A tryptophan on a β-strand lies amid the binding site examined here, surrounded by further strands and their loops. The target is nucleotide-binding oligomerization domain-containing protein 1-like isoform X4 from Salmoninae, possibly a single domain of it, and the binder is a nanobody. All structures and outcomes are computed predictions, and no binding has been measured.

Target: MLCRLCDNQIRDEGVAIFTNEFLKYKALKGLTMWGNKIGDEGAKHFAEAIRNHPNLSAVSLAANGITFSGGKSLAAALKENTVLKSLWLHDNELTDDNAADFAEVIRSSTTIHQLWFINNKMTVNGVRLLASSLQYNPSITMLCMKDNLLSAEEVKEFENETRMVF

Starting binder: QVQLQESGGGLVQAGGSLRLSCAASGNTFGILRMGWYRQAPGKEREFVAGIFLGVVTEYADSVKGRFTISRDNAKNTVYLQMNSLKPEDTAVYYCAVEQDPSRRRPPSTTYWGQGTQVTVSS

Folding the sequences together gives this model.
């Protein structure tokens, strides 16, 4: 089952309502909620809901208002979740602190395949943490860092890591 | 703006196999769904198979177990492996890409290929 709840101004309270019923939607495999003004509290509610969801394998929370706090909550949930394979977080406000959080996910996860961080606030420092973590992870096939806060010269530092896209 | 290049169609005997390819170019990041639809003469275009958020596959009931969709992330290419083909699979097959517009505009925009003919003879 795929669900699209995009550009609907759901906000944090709407996420809380939706996620309170989350385990009743056991057939849910993919969900996109881009453009819904979801902040860190909404991301926290969502993180709690996905921790134990039995079937949800792909999520997009793109184009919301998620910052370092919401990003941390999502990473913590992914350390416990064993079914999510693809997480899209592009067009948010994630920082190098979040890069460190997701680097720990990458080091421990056997199920995550794709992480998308297009147009966030990560610098070369955060990207270095992510790149080093990939050496411990055989399941990642795509780590997208396009349009973050790196210079063209800094991007060249990672040219030999073929799983990273800039 | 996404451009789609389809290939792999043709004539095949019943029981045979074909592999369709669809390469996406242009602004290919943020593609929500890539997949295949088909249209037989005198029928409506129908869903065949798709990949959602890069990893979630879906199939029409009529093709489950016979068709396999896959994606090459590096090439932005989706494949449809069609095995155990039947005359009923004869159709023009269309690649479709549903792009997730950034934070600017709903709804998502769908791009279509020109189609490739698959003909299954009995």
């Amino acid at each position: 089952m795929l669900c699209r709840l995009c550009d609907n101004q759901i906000r944090d309270e709407g996420v809380a309502i939706f996620t309170n019923e989350f385990l009743k939607y056991k057939a849910l495999k993919g969900l996109t909620m881009w453009g819904n003004k979801i902040g860190d509290e909404g991301a926290k509610h969502f993180a709690e809901a996905i921790r134990n969801h039995p079937n949800l394998s792909a999520v997009s929370l793109a184009a919301n208002g998620i910052t370092f706090s919401g990003g941390k909550s999502l990473a913590a949930a992914l350390k416990e979740n064993t079914v999510l394979k693809s997480l899209w977080l592009h067009d948010n406000e994630l920082t190098d602190d979040n890069a460190a959080d997701f680097a720990e996910v990458i080091r421990s996860s056997t199920t995550i395949h794709q992480l998308w961080f297009i147009n966030n606030k990560m610098t070369v420092n955060g990207v270095r943490l992510l790149a080093s973590s990939l050496q411990y992870n055989p399941s990642i096939t795509m780590l997208c860092m396009k349009d973050n806060l790196l210079s063209a010269e800094e991007v060249k530092e990672f040219e030999n890591e073929t799983r990273m896209v800039f | 703006q996404v451009q789609l290049q389809e290939s792999g169609g043709g004539l095949v005997q019943a029981g045979g196999s074909l592999r369709l390819s669809c390469a996406a170019s242009g602004n290919t990041f943020g593609i929500l769904r890539m997949g295949w639809y088909r249209q037989a003469p005198g029928k409506e275009r129908e869903f065949v198979a798709g990949i959602f958020l890069g990893v979630v596959t879906e199939y029409a009931d009529s093709v489950k177990g016979r068709f396999t969709i896959s994606r090459d992330n590096a090439k932005n290419t989706v494949y449809l492996q069609m095995n155990s083909l039947k005359p009923e699979d004869t159709a023009v097959y269309y690649c479709a890409v549903e792009q997730d517009p950034s934070r600017r505009r709903p709804p998502s925009t769908t791009y279509w290929g020109q189609g490739t003919q698959v003909t299954v003879s009995s």

Numbering is sequential along each chain and follows no antibody scheme. Each step modifies the incumbent, the best design so far.

## Step 1: P106R

Binder Pro106, in CDR3, only grazes target Asp7 and Trp34. With P106R, the modelled complex holds together about as before. The arginine forms a salt bridge with Asp7, but solvent exposure may limit its value. The incumbent stays.

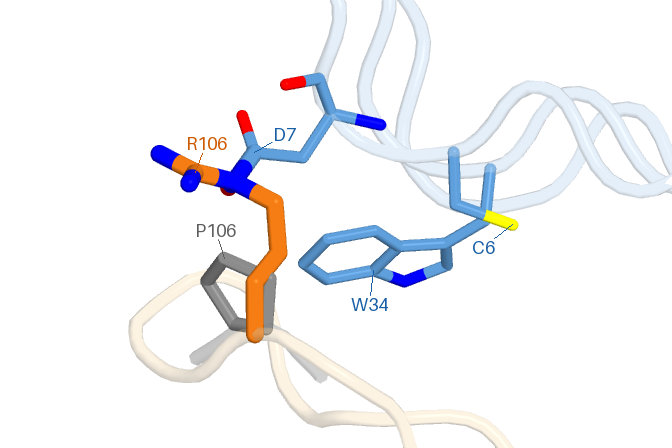
P106R near target Cys6, Asp7 and Trp34, with the old side chain gray, the new one orange and target residues blue. These views use one predicted model apiece and draw its polar contacts as dashes; the discussion ignores those that don't recur across predictions.

## Step 2: G30L

Binder Gly30, in CDR1, makes marginal contact with target Trp88. Should G30L be adopted, the target is predicted to be held more tightly. Leucine packs against target Trp116 and Ile118, probably covering hydrophobic surface that glycine leaves bare. Binder Ser102 also gains a hydrogen bond to target His90. G30L is carried forward.

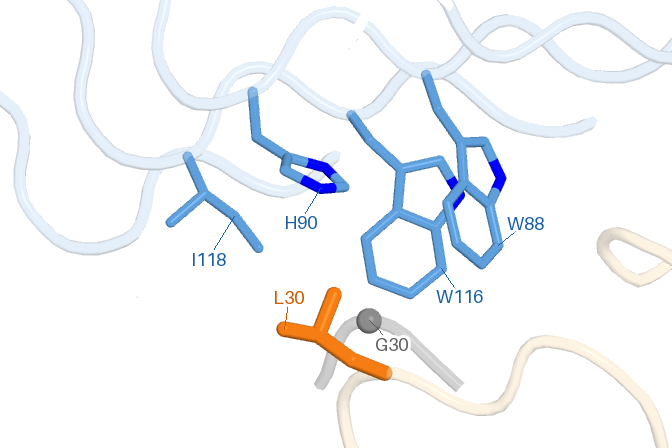
G30L with target Trp88, His90, Trp116 and Ile118.

## Step 3: F52I

Binder Phe52, in CDR2, rests on target Leu2, Gly30 and Thr32. In predicted binding, the F52I variant is impaired. Of these partners, isoleucine keeps only Leu2. A flat ring probably covers the shallow surface at the target's glycine better than a shorter, branched chain. Phe52 remains.

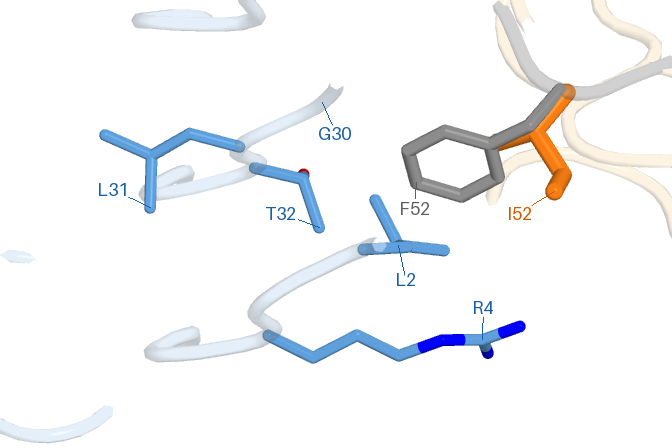
F52I with target Leu2, Gly30 and Thr32.

## Step 4: S102H

Binder Ser102, in CDR3, lies against target Trp34 and hydrogen-bonds to His90. Built from the incumbent, the S102H variant is the weaker predicted binder. Histidine loses both interactions and merely brushes target His90 and Asp91, suggesting that its ring is too bulky here. It is discarded.

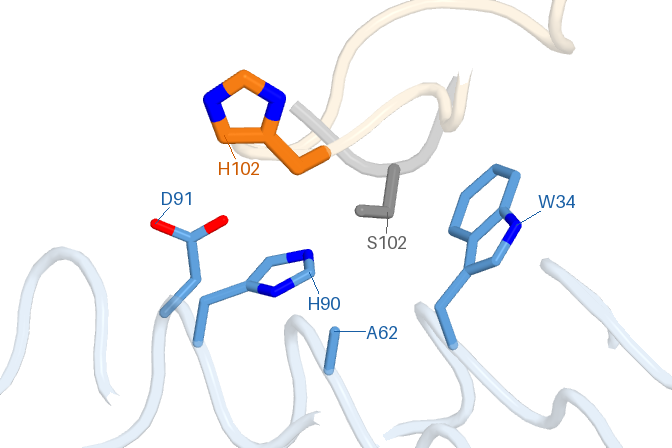
S102H with target Trp34, His90 and Asp91.

## Step 5: F29Y

Binder Phe29, in CDR1, contacts target Ile118, Cys144, Lys146 and Val165. The binder with F29Y roughly matches the incumbent in the model. Tyrosine keeps Ile118 and Lys146 but leaves the other partners, so an aromatic ring may suffice without an exact fit. Phe29 is retained.

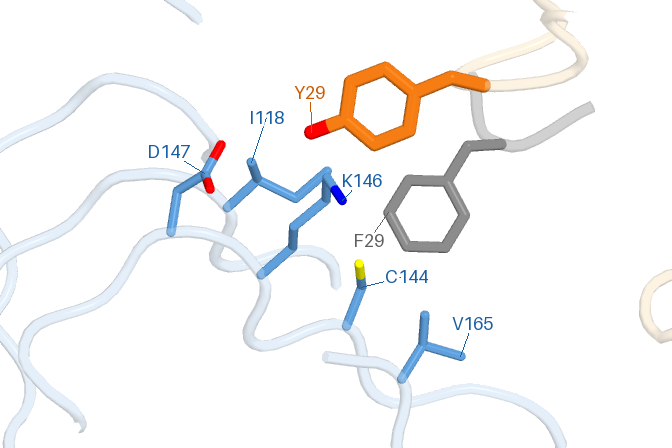
F29Y with target Ile118, Cys144, Lys146 and Val165.

## Step 6: E58L and D100N

Binder Glu58, in CDR2, touches target Leu2, while binder Asp100, in CDR3, packs against target Trp88 and hydrogen-bonds to His90. If E58L and D100N are applied, predicted binding drops sharply. The model finds no reliable placement for the binder. Both replacements remove a negative charge, but their effects cannot be separated, and neither is kept.

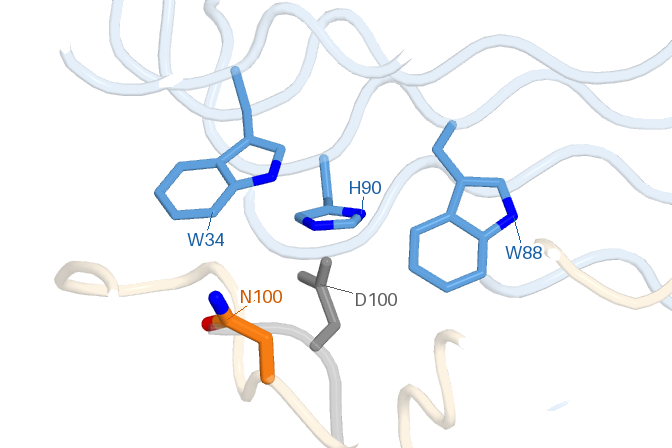
D100N with target Trp34, Trp88 and His90.

## Step 7: P101F

Binder Pro101, in CDR3, sits against target Trp34. Owing to P101F, the modelled complex weakens. Phenylalanine hardly reaches Trp34, and binder Phe29 and Leu30 also lose some packing. Proline probably both shapes the loop and fits the indole face, and it stays.

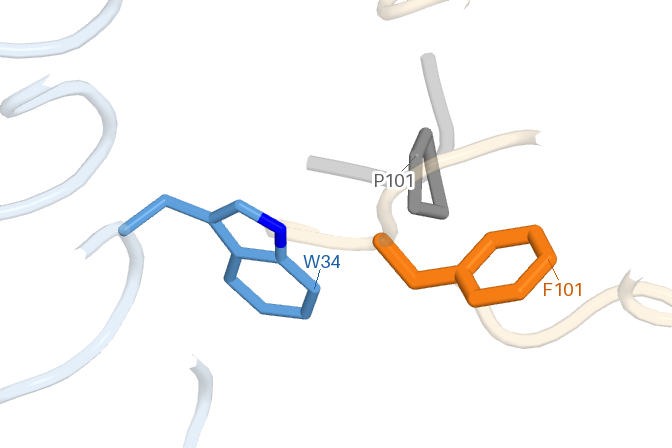
P101F beside target Trp34.

## Step 8: L53M and D100E

Binder Leu53, in CDR2, contacts target Thr32, Ala58, Val59 and Trp88, with a backbone hydrogen bond to Ser86. Binder Asp100 meets target Trp88 and His90. With L53M and D100E, the target is expected to be held more tightly.

Methionine exchanges Thr32 for target Ser60 and keeps the rest. Glutamate hydrogen-bonds to target Thr32, Ser60 and His90 while packing against Trp34 and Trp88. Its extra methylene plausibly brings the carboxylate within reach of the hydroxyls, although neither replacement can be credited alone. Both are carried forward.

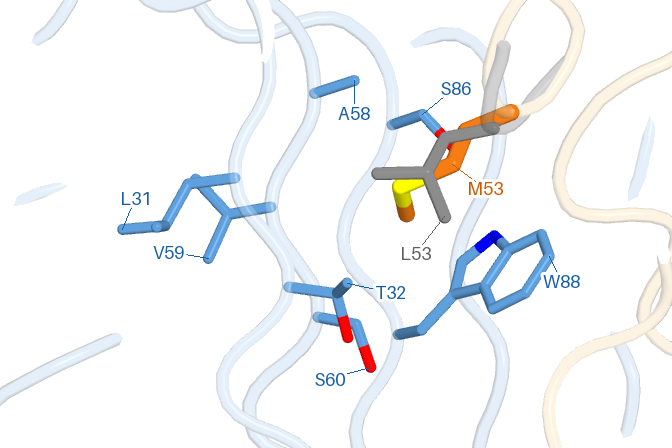
L53M with target Thr32, Ala58, Val59, Ser60, Ser86 and Trp88.

## Step 9: R103L

Binder Arg103, in CDR3, only skims target Asp91 in the incumbent. Predicted binding of the R103L variant is essentially unchanged. Leucine packs against Asp91 and forms a backbone hydrogen bond with it, so a positive charge seems dispensable here. The incumbent stands.

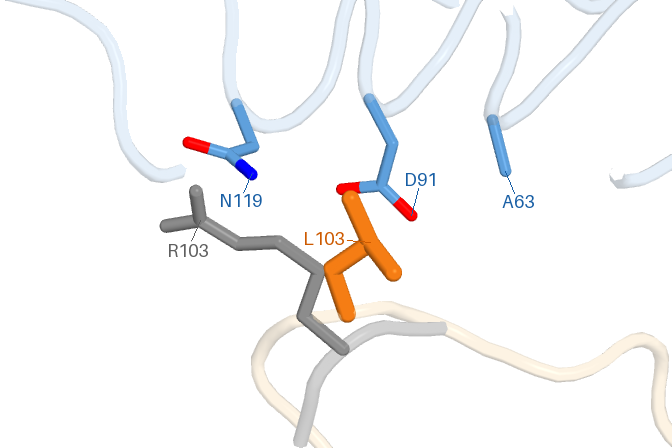
R103L with target Ala63, Asp91 and Asn119.

## Step 10: E100P and R103Y

Binder Glu100 hydrogen-bonds to target Thr32, Ser60 and His90, and binder Arg103 lightly touches target Asp91. The E100P and R103Y variant is modelled as weaker than the incumbent. Tyrosine packs against target Asp91 and Ile118 and hydrogen-bonds to Asp147, whereas proline retains only Trp88. Losing glutamate's polar network is the likelier cause, though it is not isolated. Both replacements are dropped.

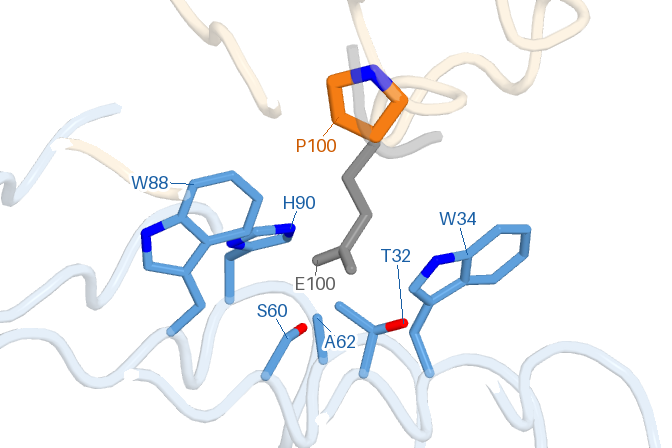
E100P with target Thr32, Trp34, Ser60, Trp88 and His90.

## Step 11: F29Y and M53L

Binder Phe29 now contacts target Trp116, Cys144, Lys146 and Val165, and binder Met53 covers target Ala58, Val59, Ser60 and Trp88. The binder with F29Y and M53L is predicted to underperform the incumbent. Tyrosine keeps only Lys146, and leucine loses Ser60. The earlier tolerance of F29Y hints that methionine matters, but that was in a different background. Neither is adopted.

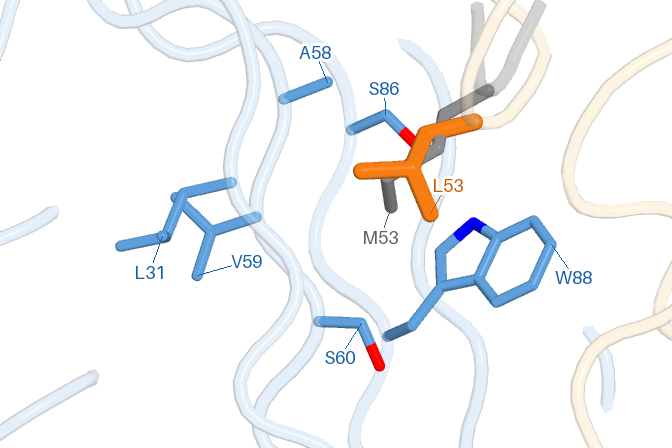
M53L with target Ala58, Val59, Ser60, Ser86 and Trp88.

## Step 12: T28I

Binder Thr28, in CDR1, has no persistent target contact. If T28I is applied, computed binding stays about flat. Isoleucine also makes no steady contact, so its added hydrophobicity presumably goes unused. Thr28 remains.

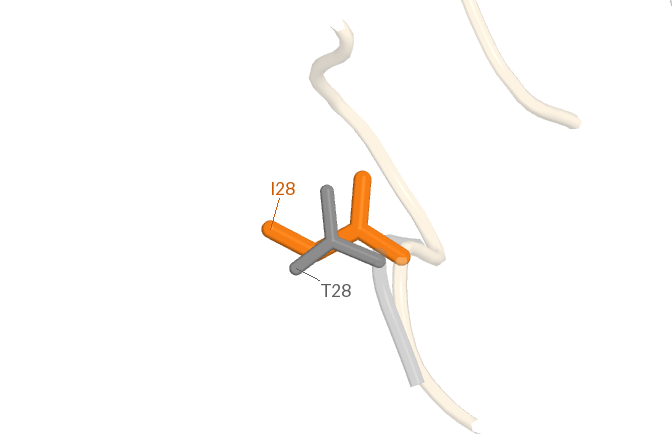
T28I, with no target residue close enough to be drawn.

## Step 13: F52L and M53D

Binder Phe52 lies on target Leu2, Gly30 and Ala58, and binder Met53 occupies the neighboring patch by target Trp88. Owing to F52L and M53D, the predicted complex weakens greatly. No dependable binding arrangement emerges. Placing a carboxylate on a largely nonpolar patch is probably costly, and losing the ring may add to this. Both are rejected.

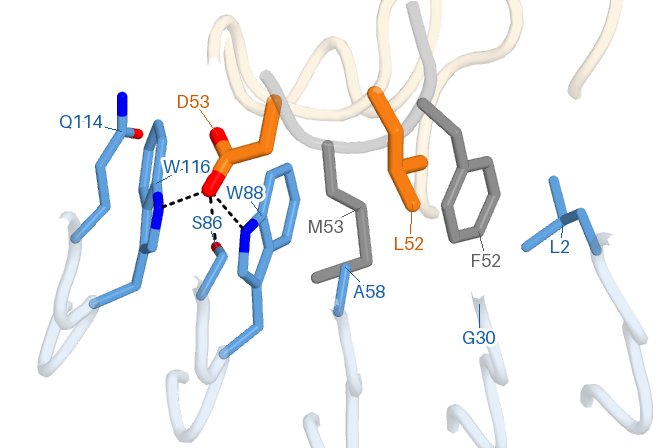
F52L and M53D with target Leu2, Gly30, Ala58, Ser86 and Trp88.

## Step 14: L30V

Binder Leu30 contacts target Trp88, His90, Trp116 and Ile118. Should L30V be adopted, the target is expected to be held about equally tightly. Valine loses Ile118 but still meets the aromatic residues, which suggests that a smaller aliphatic group is enough. Leu30 stays.

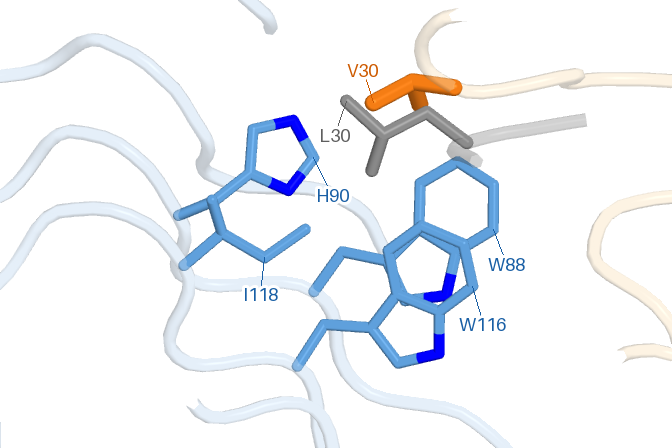
L30V with target Trp88, His90, Trp116 and Ile118.

## Step 15: I31L

Binder Ile31, in CDR1, has only glancing contact with target Trp88. In predicted binding, the I31L variant is little changed. Leucine makes the same faint contact, as might be expected of an isomer at a marginal position. It is not retained.

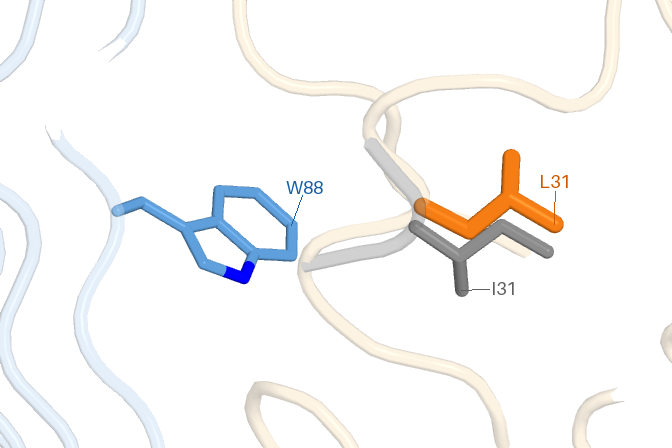
I31L beside target Trp88.

## Step 16: S102T

Binder Ser102 by now only brushes target Asp91. Built from the incumbent, the S102T variant is the stronger predicted binder. Threonine lightly touches target His90 and Asp91. Elsewhere, binder Val56 gains contact with target Leu2, and binder Arg104 loses a salt bridge to target Asp147. These contacts do not clearly explain the gain, though β-branching might steady the loop. S102T is kept.

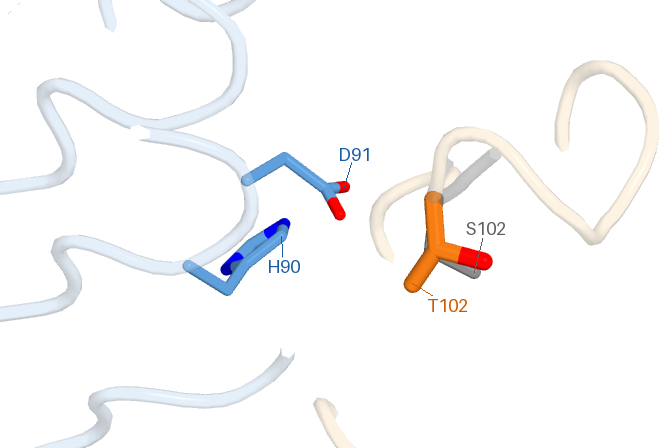
S102T with target His90 and Asp91.

## The final design

The best design carries G30L, L53M, D100E and S102T. It is predicted to bind far better than the start, with a confidently modelled interface.

Final binder: QVQLQESGGGLVQAGGSLRLSCAASGNTFLILRMGWYRQAPGKEREFVAGIFMGVVTEYADSVKGRFTISRDNAKNTVYLQMNSLKPEDTAVYYCAVEQEPTRRRPPSTTYWGQGTQVTVSS

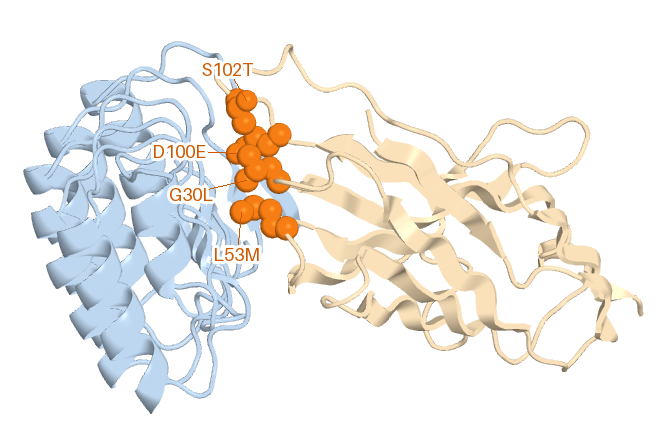
The final complex, with the target pale blue, the binder pale orange and side chains that differ from the start as orange spheres.

## What the predictions favor

The predictions favor nonpolar cover around target Trp88 and Trp116, with leucine or valine at binder position 30 and an aromatic residue, preferably phenylalanine, at 29. In CDR2, they favor Phe52 over target Leu2 and Gly30, and Met53 across target Ala58 to Ser60, with its backbone bonded to Ser86.

In CDR3, the preferred set is Glu100 reaching the hydroxyls of target Thr32 and Ser60, Pro101 against target Trp34, and a compact threonine at 102. Binder Glu98 pairs with target Arg4 in both the starting and final models, but is untested. Binder positions 28, 31, 103 and 106 tolerate their single replacements without gain.

The changes to avoid are isoleucine at binder position 52 and bulky rings at 101 or 102. Aspartate at 53 and loss of the acids at 58 or 100 also look unfavorable, although that evidence comes only from paired replacements.